Student: The target is the DUF4176 domain-containing protein from Eubacteriales: MRGMNAMKEEKFLPLGSVIIVKGSVKKLVLIGRGVVAIFKGEQKYFDYVACTYPEGLIGENVLYLNHEDIEEVIQKGFQDEDDFRMQKSLKEHLDGLLKIENES

The starting minibinder is: PLEKTIIELKNYVIVVEVDEDGDIQVSVYAKDNLDEVLLHTAFKKGQEEDAEMYVEELKEAFQ

Structure prediction before any mutation:
């Protein structure tokens, strides 16, 4: 009926989550969160870094994507109090980045 | 210094670009939202065959 206490909407999925991107049938494993990559000579923010499942990280080839582009979460990764603290730190960092981007 | 290849699928577009460092940028977009990249990856100069194989896998994945 009612949810358990401490239920806040999580901003990021846990590391190790297995997901599918809209329009794709290939599974990905999330291995990083809240990153900035260079895209066409400019910094571009992405919610997630991933590798393909079941191959995993082979060499240095990773994929970047955003949460809104995830169609299905097949399995959530492990999550505990360490993850909740990390998500708080990521949120604070991202708020700082948004303030810098909006400078006038 | 830019080479650009556009591969059109039914509902998606794969864009392959070689930047000034020779790195190969591969991006996927939905045709109805070319302003927002769905999936992005890069290969270093010298990984052209790996990039080509990955593009073929993207064609199958995004059908």
């Amino acid at each position: 009926m009612r949810g358990m206490n401490a239920m806040k909407e999580e901003k990021f999925l846990p590391l190790g989550s297995v997901i599918i991107v809209k329009g794709s049938v290939k599974k990905l494993v999330l291995i990083g969160r809240g990153v900035v990559a260079i895209f066409k000579g400019e910094q571009k923010y992405f919610d997630y870094v991933a590798c393909t499942y079941p191959e995993g990280l082979i060499g240095e080839n990773v994929l970047y994507l955003n949460h809104e582009d995830i169609e299905e979460v097949i399995q959530k990764g492990f999550q505990d109090e360490d993850d909740f603290r990390m998500q708080k730190s990521l949120k604070e960092h991202l708020d700082g980045l948004l303030k810098i981007e909006n400078e006038s | 210094p830019l080479e650009k290849t556009i591969i059109e699928l039914k509902n998606y577009v794969i864009v392959v670009e070689v930047d000034e460092d020779g790195d190969i940028q591969v991006s996927v977009y939905a045709k109805d939202n070319l302003d927002e990249v769905l999936l992005h990856t890069a290969f270093k100069k010298g990984q052209e065959e790996d990039a080509e194989m990955y593009v073929e896998e993207l064609k199958e994945a995004f059908q």

Tutor: All the structures and binding effects we discuss are computed, not measured.

Student: The first trial is H40L+F62S. Binder H40 lies against target F39, F46 and Y64 and pairs its backbone with Y64, while binder F62 rests on target G23 and S24. What happens?

Tutor: The pair is disfavored by the calculation, so the start is kept. No reliable complex emerges. Losing either ring could remove useful packing, but their effects cannot be separated.

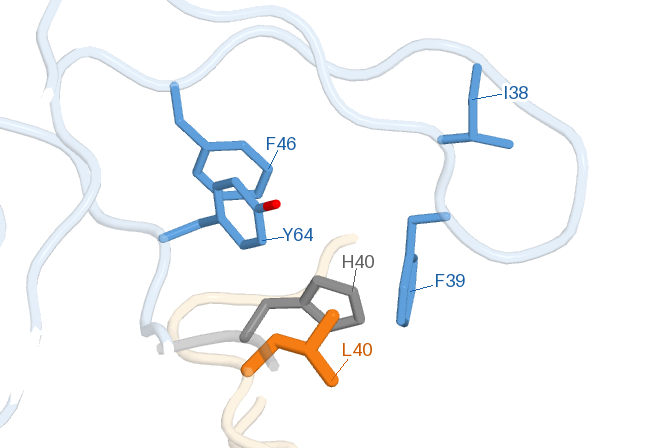
H40L is shown with target I38, F39, F46 and Y64, the old side chain gray, the new one orange and the target's residues blue. These views use one predicted model apiece and draw its polar contacts as dashes; some don't hold up in repeat predictions, and the text doesn't count them.

Student: What about S27A+Y29Q? Both positions are on the binder's third strand and only graze target F39.

Tutor: Computed binding goes down, and the binder's placement becomes uncertain. Such faint contacts hardly explain this; these residues may help support the binder's own sheet.

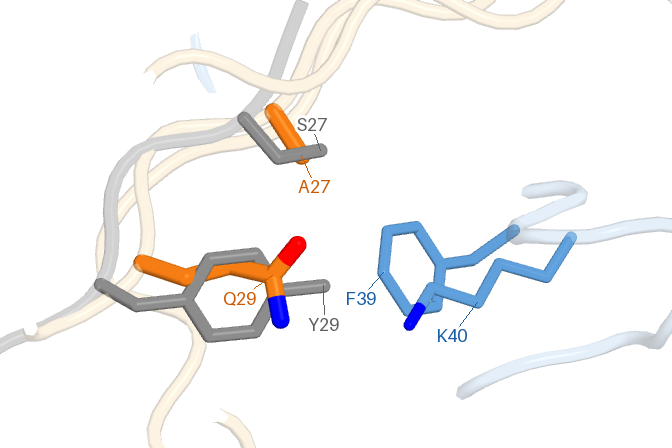
S27A+Y29Q is shown beside target F39 and K40.

Student: In the binder's helix, A61 makes a backbone hydrogen bond with the backbone of target V25. How does A61Q fare?

Tutor: It is predicted to be neutral, so alanine stays. The glutamine hydrogen-bonds to target S24 and leans on K26, but the cost of ordering a flexible side chain may cancel the benefit.

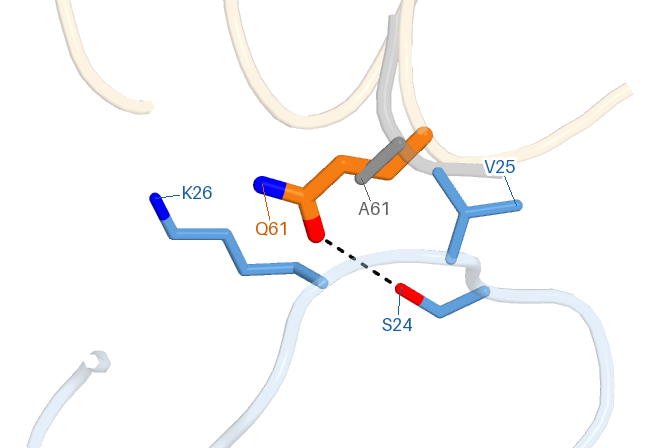
A61Q appears with target S24, V25 and K26.

Student: Binder L39, on the fourth strand, nestles against target L63 and L65. What does L39V do?

Tutor: The variant is predicted to bind more weakly and has no dependable bound structure. Valine suits strands, but it is shorter than leucine and probably cannot reach as far into this hydrophobic patch.

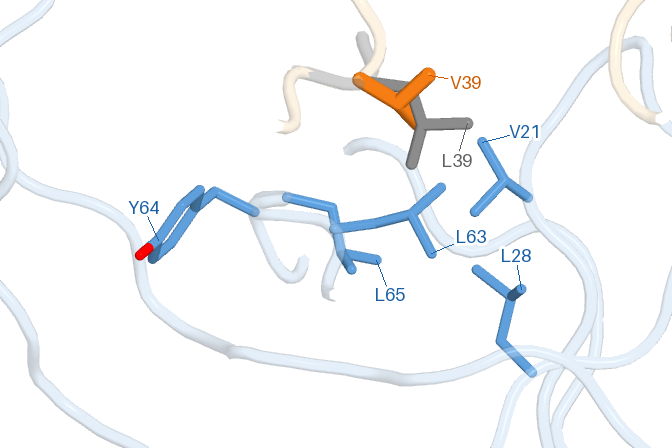
L39V is drawn among target V21, L28, L63, Y64 and L65.

Student: On the binder's second strand, Y12 touches target G23. What comes of Y12H?

Tutor: Computed binding goes up sharply, making this the best design so far. Histidine still touches G23, and the backbone of binder A42 gains a hydrogen bond to target N61. The local contact does not explain so large a gain; perhaps the smaller ring lets the binder settle better.

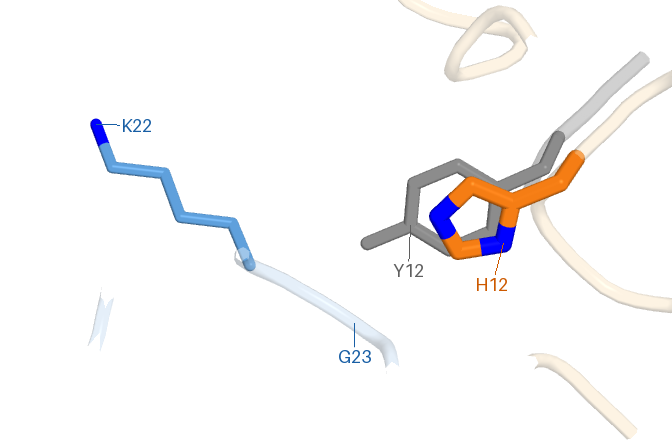
Y12H is shown next to target K22 and G23.

Student: With H12 in place, what about L39Y+H40M? Binder L39 meets target L63 and L65. Binder H40 has its aromatic neighbors and now also hydrogen-bonds to the backbone of target I38.

Tutor: This is a far poorer predicted binder, with no trustworthy docking. Tyrosine may crowd the hydrophobic patch, and methionine cannot reproduce histidine's side-chain hydrogen bond. Either could be responsible.

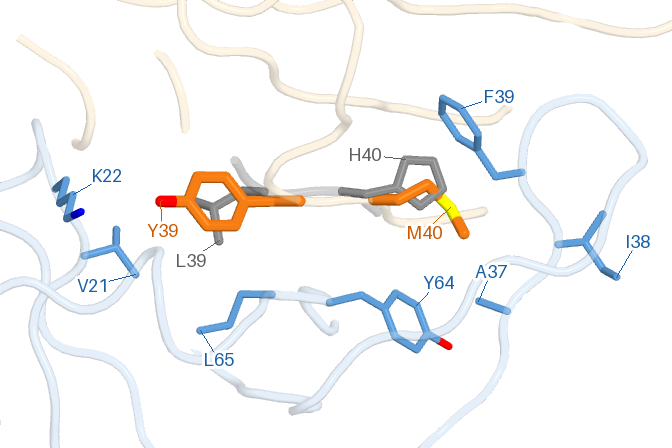
L39Y+H40M is shown with target V21, I38, F39, Y64 and L65.

Student: And E17Q+Q63F? Binder E17, on the second strand, brushes target K40, and the binder's terminal Q63 brushes target V25.

Tutor: Together they are predicted to be deleterious. The phenylalanine does settle against V25, but Q17 has no lasting target contact. Losing a negative charge near the lysine might outweigh the added packing.

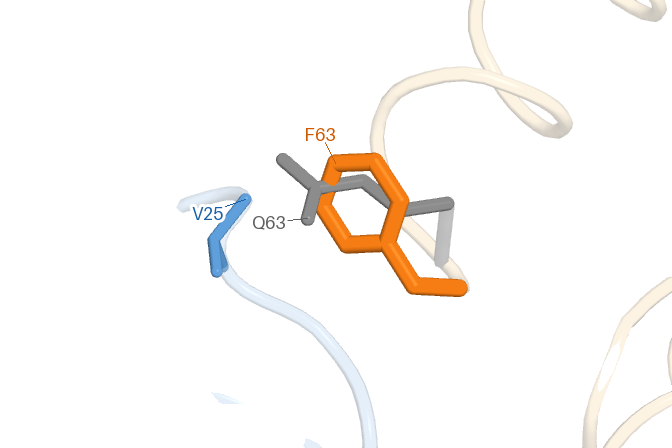
Q63F is drawn beside target V25.

Student: E17M+F62S changes that same glutamate near target K40, along with the binder ring lying on target G23 and S24. What is the result?

Tutor: It is strongly disfavored by the calculation, which finds no clear binding arrangement. Both trials containing F62S fare poorly, suggesting that this target loop needs a broad, flat partner, though neither isolates the substitution.

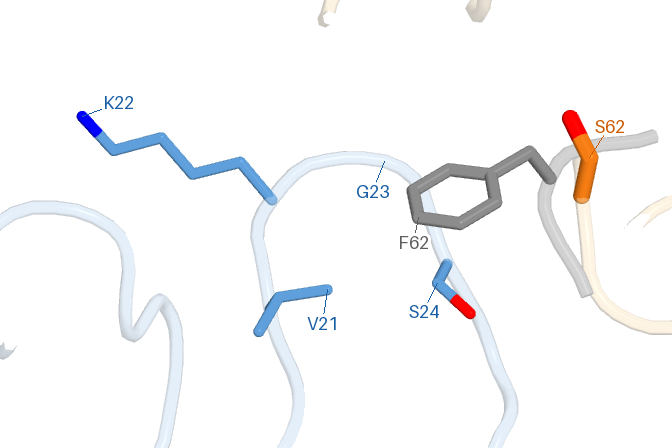
F62S appears with target V21, K22, G23 and S24.

Student: What if E17W alone replaces the glutamate that skims target K40?

Tutor: Computed binding goes down. Tryptophan lies against K40, but binder H40 loses its hydrogen bond to target I38 and its contact with target F46. The bulk may disturb the neighboring interface, and the lost charge, common to all three replacements of E17, may matter too.

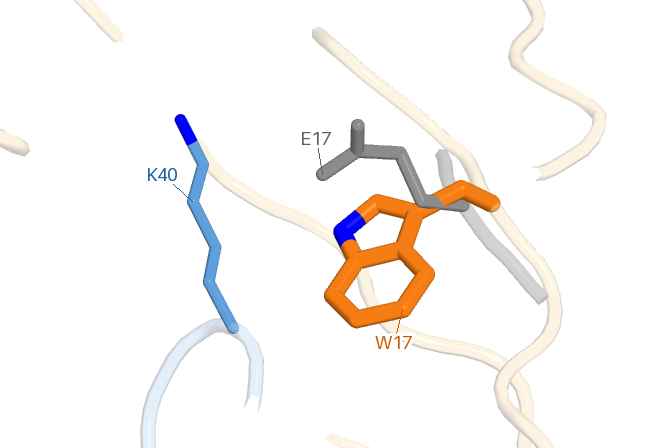
E17W is shown with target K40.

Student: How about H40W+F62Q? Binder H40 engages target I38, F39, F46 and Y64, and binder F62 covers target G23 and S24.

Tutor: The variant is predicted to bind much more weakly and cannot be placed reliably. Tryptophan may be too large for the histidine's site, while glutamine gives up a nonpolar face.

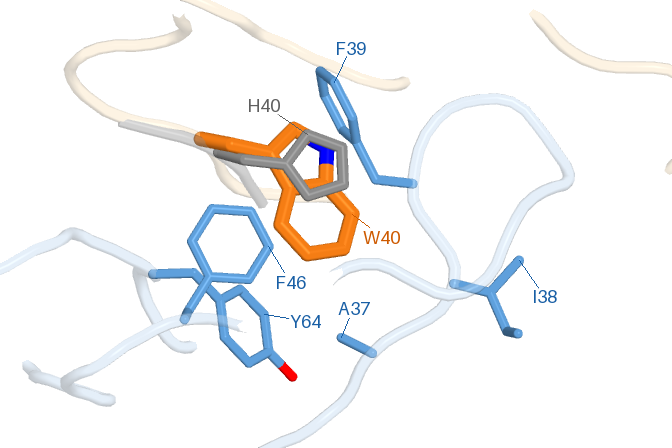
H40W is drawn among target A37, I38, F39, F46 and Y64.

Student: Next is E36N+A42I. Binder E36 sits in a loop near the like-charged target E68, and binder A42, on the fourth strand, bonds through its backbone to target N61. What follows?

Tutor: This is a far better predicted binder and becomes the best design so far. N36 hydrogen-bonds to target D69, while I42 keeps the backbone bond and adds packing against target I38. Binder Q47 gains a bond to target N61, although binder L38 loses touch with target V21 and binder T41 loses its bond to target V62. Relief of charge repulsion and extra hydrophobic contact are both plausible causes.

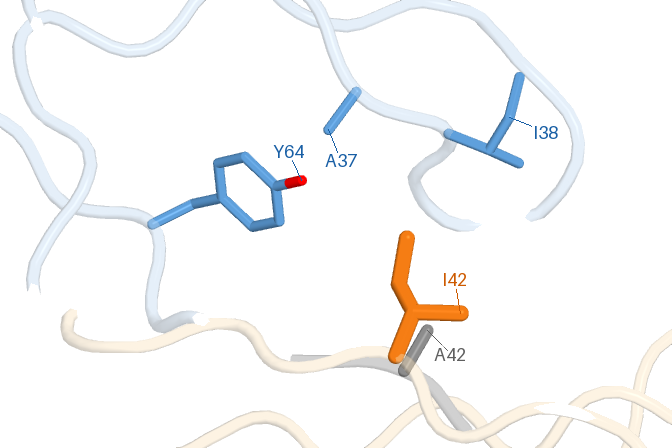
A42I is shown beside target A37, I38 and Y64.

Student: Building on that, what does L38Y+F62Y do? Binder L38, on the fourth strand, contacts target D69, and binder F62 still rests on target G23 and S24.

Tutor: Computed binding drops steeply, leaving no convincing complex. There may be too little room for a ring at position 38, or for an added hydroxyl at 62.

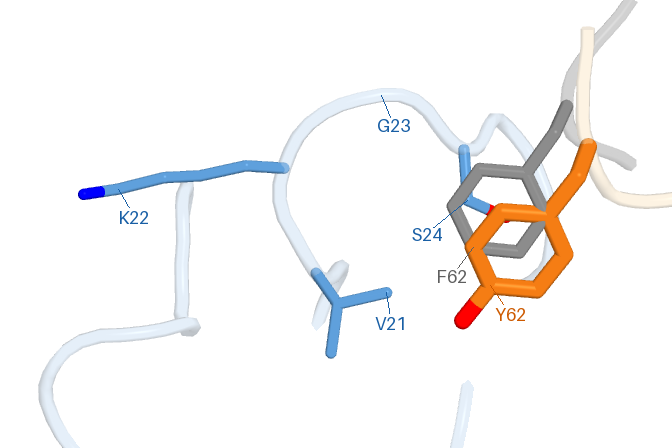
F62Y is drawn with target V21, K22, G23 and S24.

Student: In Y29Q+K44M, binder Y29 lightly touches target F39 and K40, and the binder's loop residue K44 just reaches target E60. How does that go?

Tutor: The pair is predicted to be highly deleterious, and its bound position is unresolved. The slight contacts do not account for that much harm, though methionine forfeits a possible attraction to E60 and the tyrosine may brace the binder's sheet.

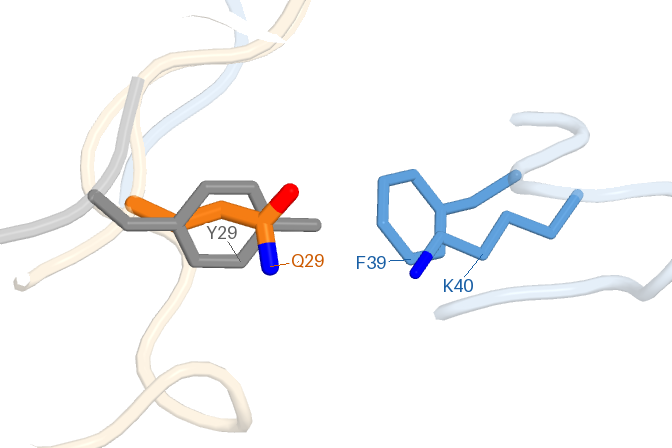
Y29Q appears beside target F39 and K40.

Student: What about L39F+Y54V? Binder L39 now contacts target V21, L63 and L65, and Y54 in the binder's helix also meets target L63.

Tutor: The calculation strongly disfavors it and gives no dependable placement. Phenylalanine may overfill the site while valine uncovers L63. With the valine and tyrosine variants at 39, this suggests that leucine's shape matters there.

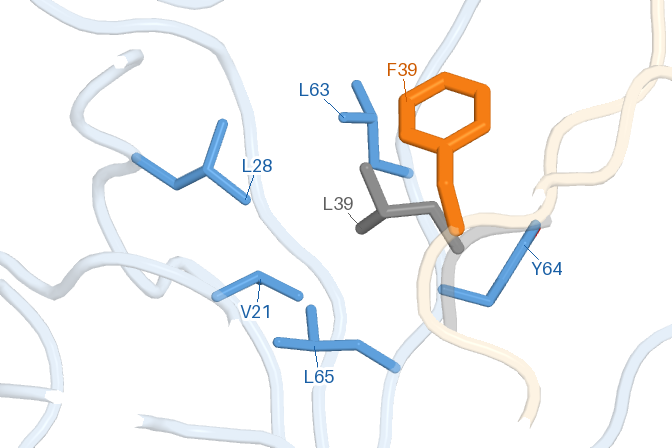
L39F, laid onto the earlier design's pose, is shown with target V21, L28, L63, Y64 and L65.

Student: N36V+L38K changes two binder residues that meet target D69, the first by a hydrogen bond and the second by packing. What is predicted?

Tutor: Computed binding goes far down. V36 loses that bond and only grazes target E68. K38 lies against target V21 and D69 and bonds to the backbone of target K22, without forming a salt bridge. Binder L39 loses target V21, although binder A61 and F62 gain contacts. The lost bond or the cost of partly burying a charge could be to blame.

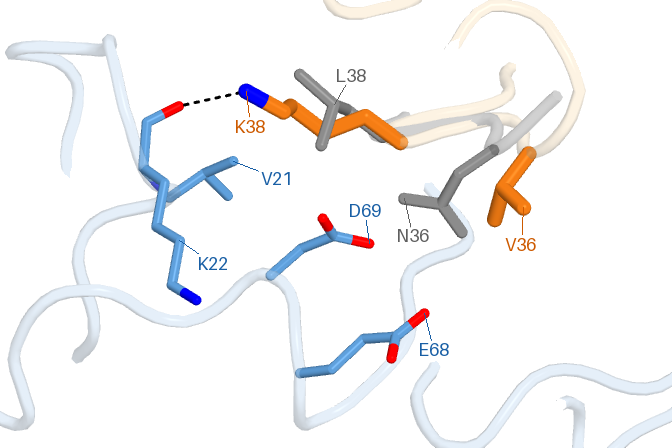
N36V+L38K is shown with target V21, K22, E68 and D69.

Student: Neither E57 nor L58, in the binder's helix, touches the target consistently. What does E57M+L58F do?

Tutor: It is predicted to bind more tightly and is carried forward as the best design so far. F58 reaches target L63, while M57 skims target K26 and T52. Binder T41 also meets L63, and binder Q47 and Y54 gain hydrogen bonds to target E60 and the N61 backbone, respectively. Fuller burial of L63 is a likely reason, though neither substitution is tested alone.

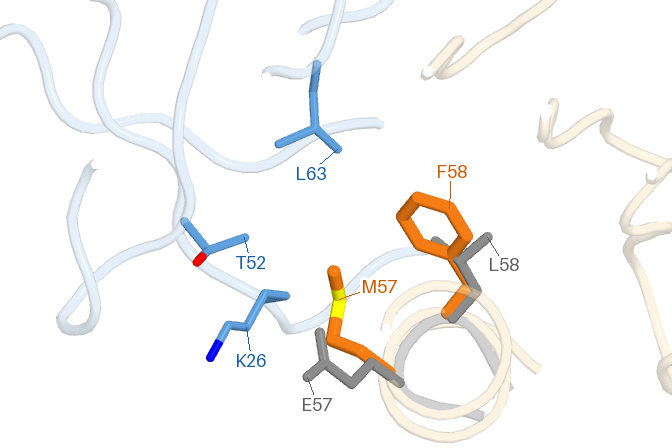
E57M+L58F is drawn with target K26, T52 and L63.

Student: Binder I42 lies against target I38 and makes a backbone bond to target N61. How does I42P fare?

Tutor: Computed binding is essentially unchanged, so isoleucine stays. Proline keeps the N61 bond and rests on target Y64 instead. Binder Y54 gains packing with target N61, while binder T41 loses target L63. Proline often disrupts strands, but here the exchanges seem to balance.

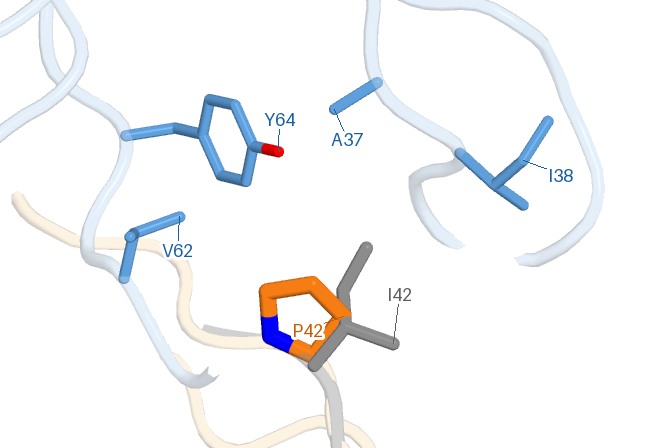
I42P appears among target A37, I38, V62 and Y64.

Student: And Y29A+F58E? Binder Y29 brushes target F39 and K40, and binder F58 sits against target L63.

Tutor: That is a poorer predicted binder, and it is set aside. Neither new residue holds a target contact. Despite some gains elsewhere, binder N36, V37 and L39 lose contacts with target D69, F46 and L63, respectively. A charge probably suits the leucine's surroundings poorly, though removing the tyrosine may contribute.

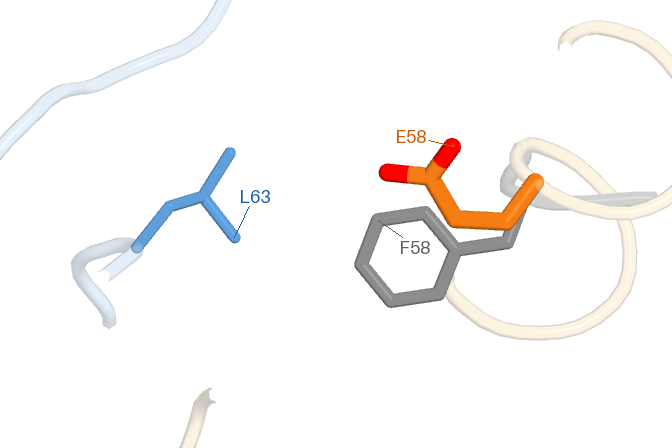
F58E is shown beside target L63.

Student: Which design is best overall?

Tutor: The one carrying Y12H+E36N+A42I+E57M+L58F, a far better predicted binder than the start: PLEKTIIELKNHVIVVEVDEDGDIQVSVYAKDNLDNVLLHTIFKKGQEEDAEMYVEMFKEAFQ

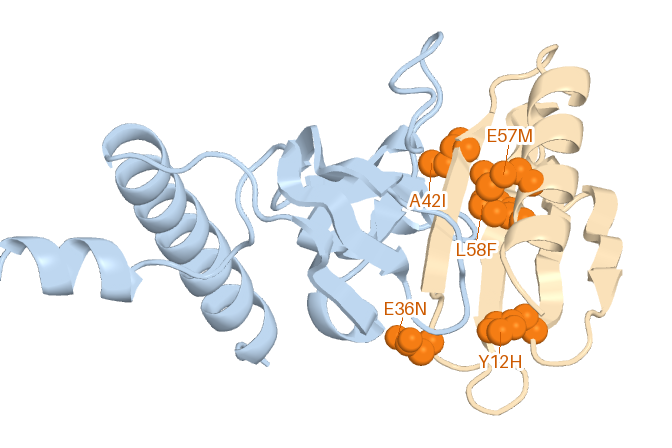
The whole final complex is shown with the target pale blue, the binder pale orange and the side chains that differ from the start as orange spheres.

Student: So what does this target want from a binder?

Tutor: The predictions favor an interface built around the binder's fourth strand. Leucine at 39 fits against target V21, L63 and L65. Histidine at 40 sits among target F39, F46 and Y64, bonding to the backbones of Y64 and I38. Position 42 accepts isoleucine or proline, both keeping the backbone bond to target N61.

Around that strand, they favor histidine over tyrosine at 12, the one gain traced to a single substitution. Paired substitutions point to a neutral hydrogen-bonding residue at 36, near acidic target E68 and D69, aromatic rings at 54 and 58 over target L63, and phenylalanine at 62 against target G23 and S24. They also support keeping binder Y29, L38 and K44, the last forming a salt bridge with target E60 in the final model.

The predictions argue against shortening binder L39 or putting tryptophan at 17. Less certainly, because the substitutions come in pairs, they disfavor large rings at 38, 39 or 40, lysine at 38, glutamate at 58 and polar groups at 62.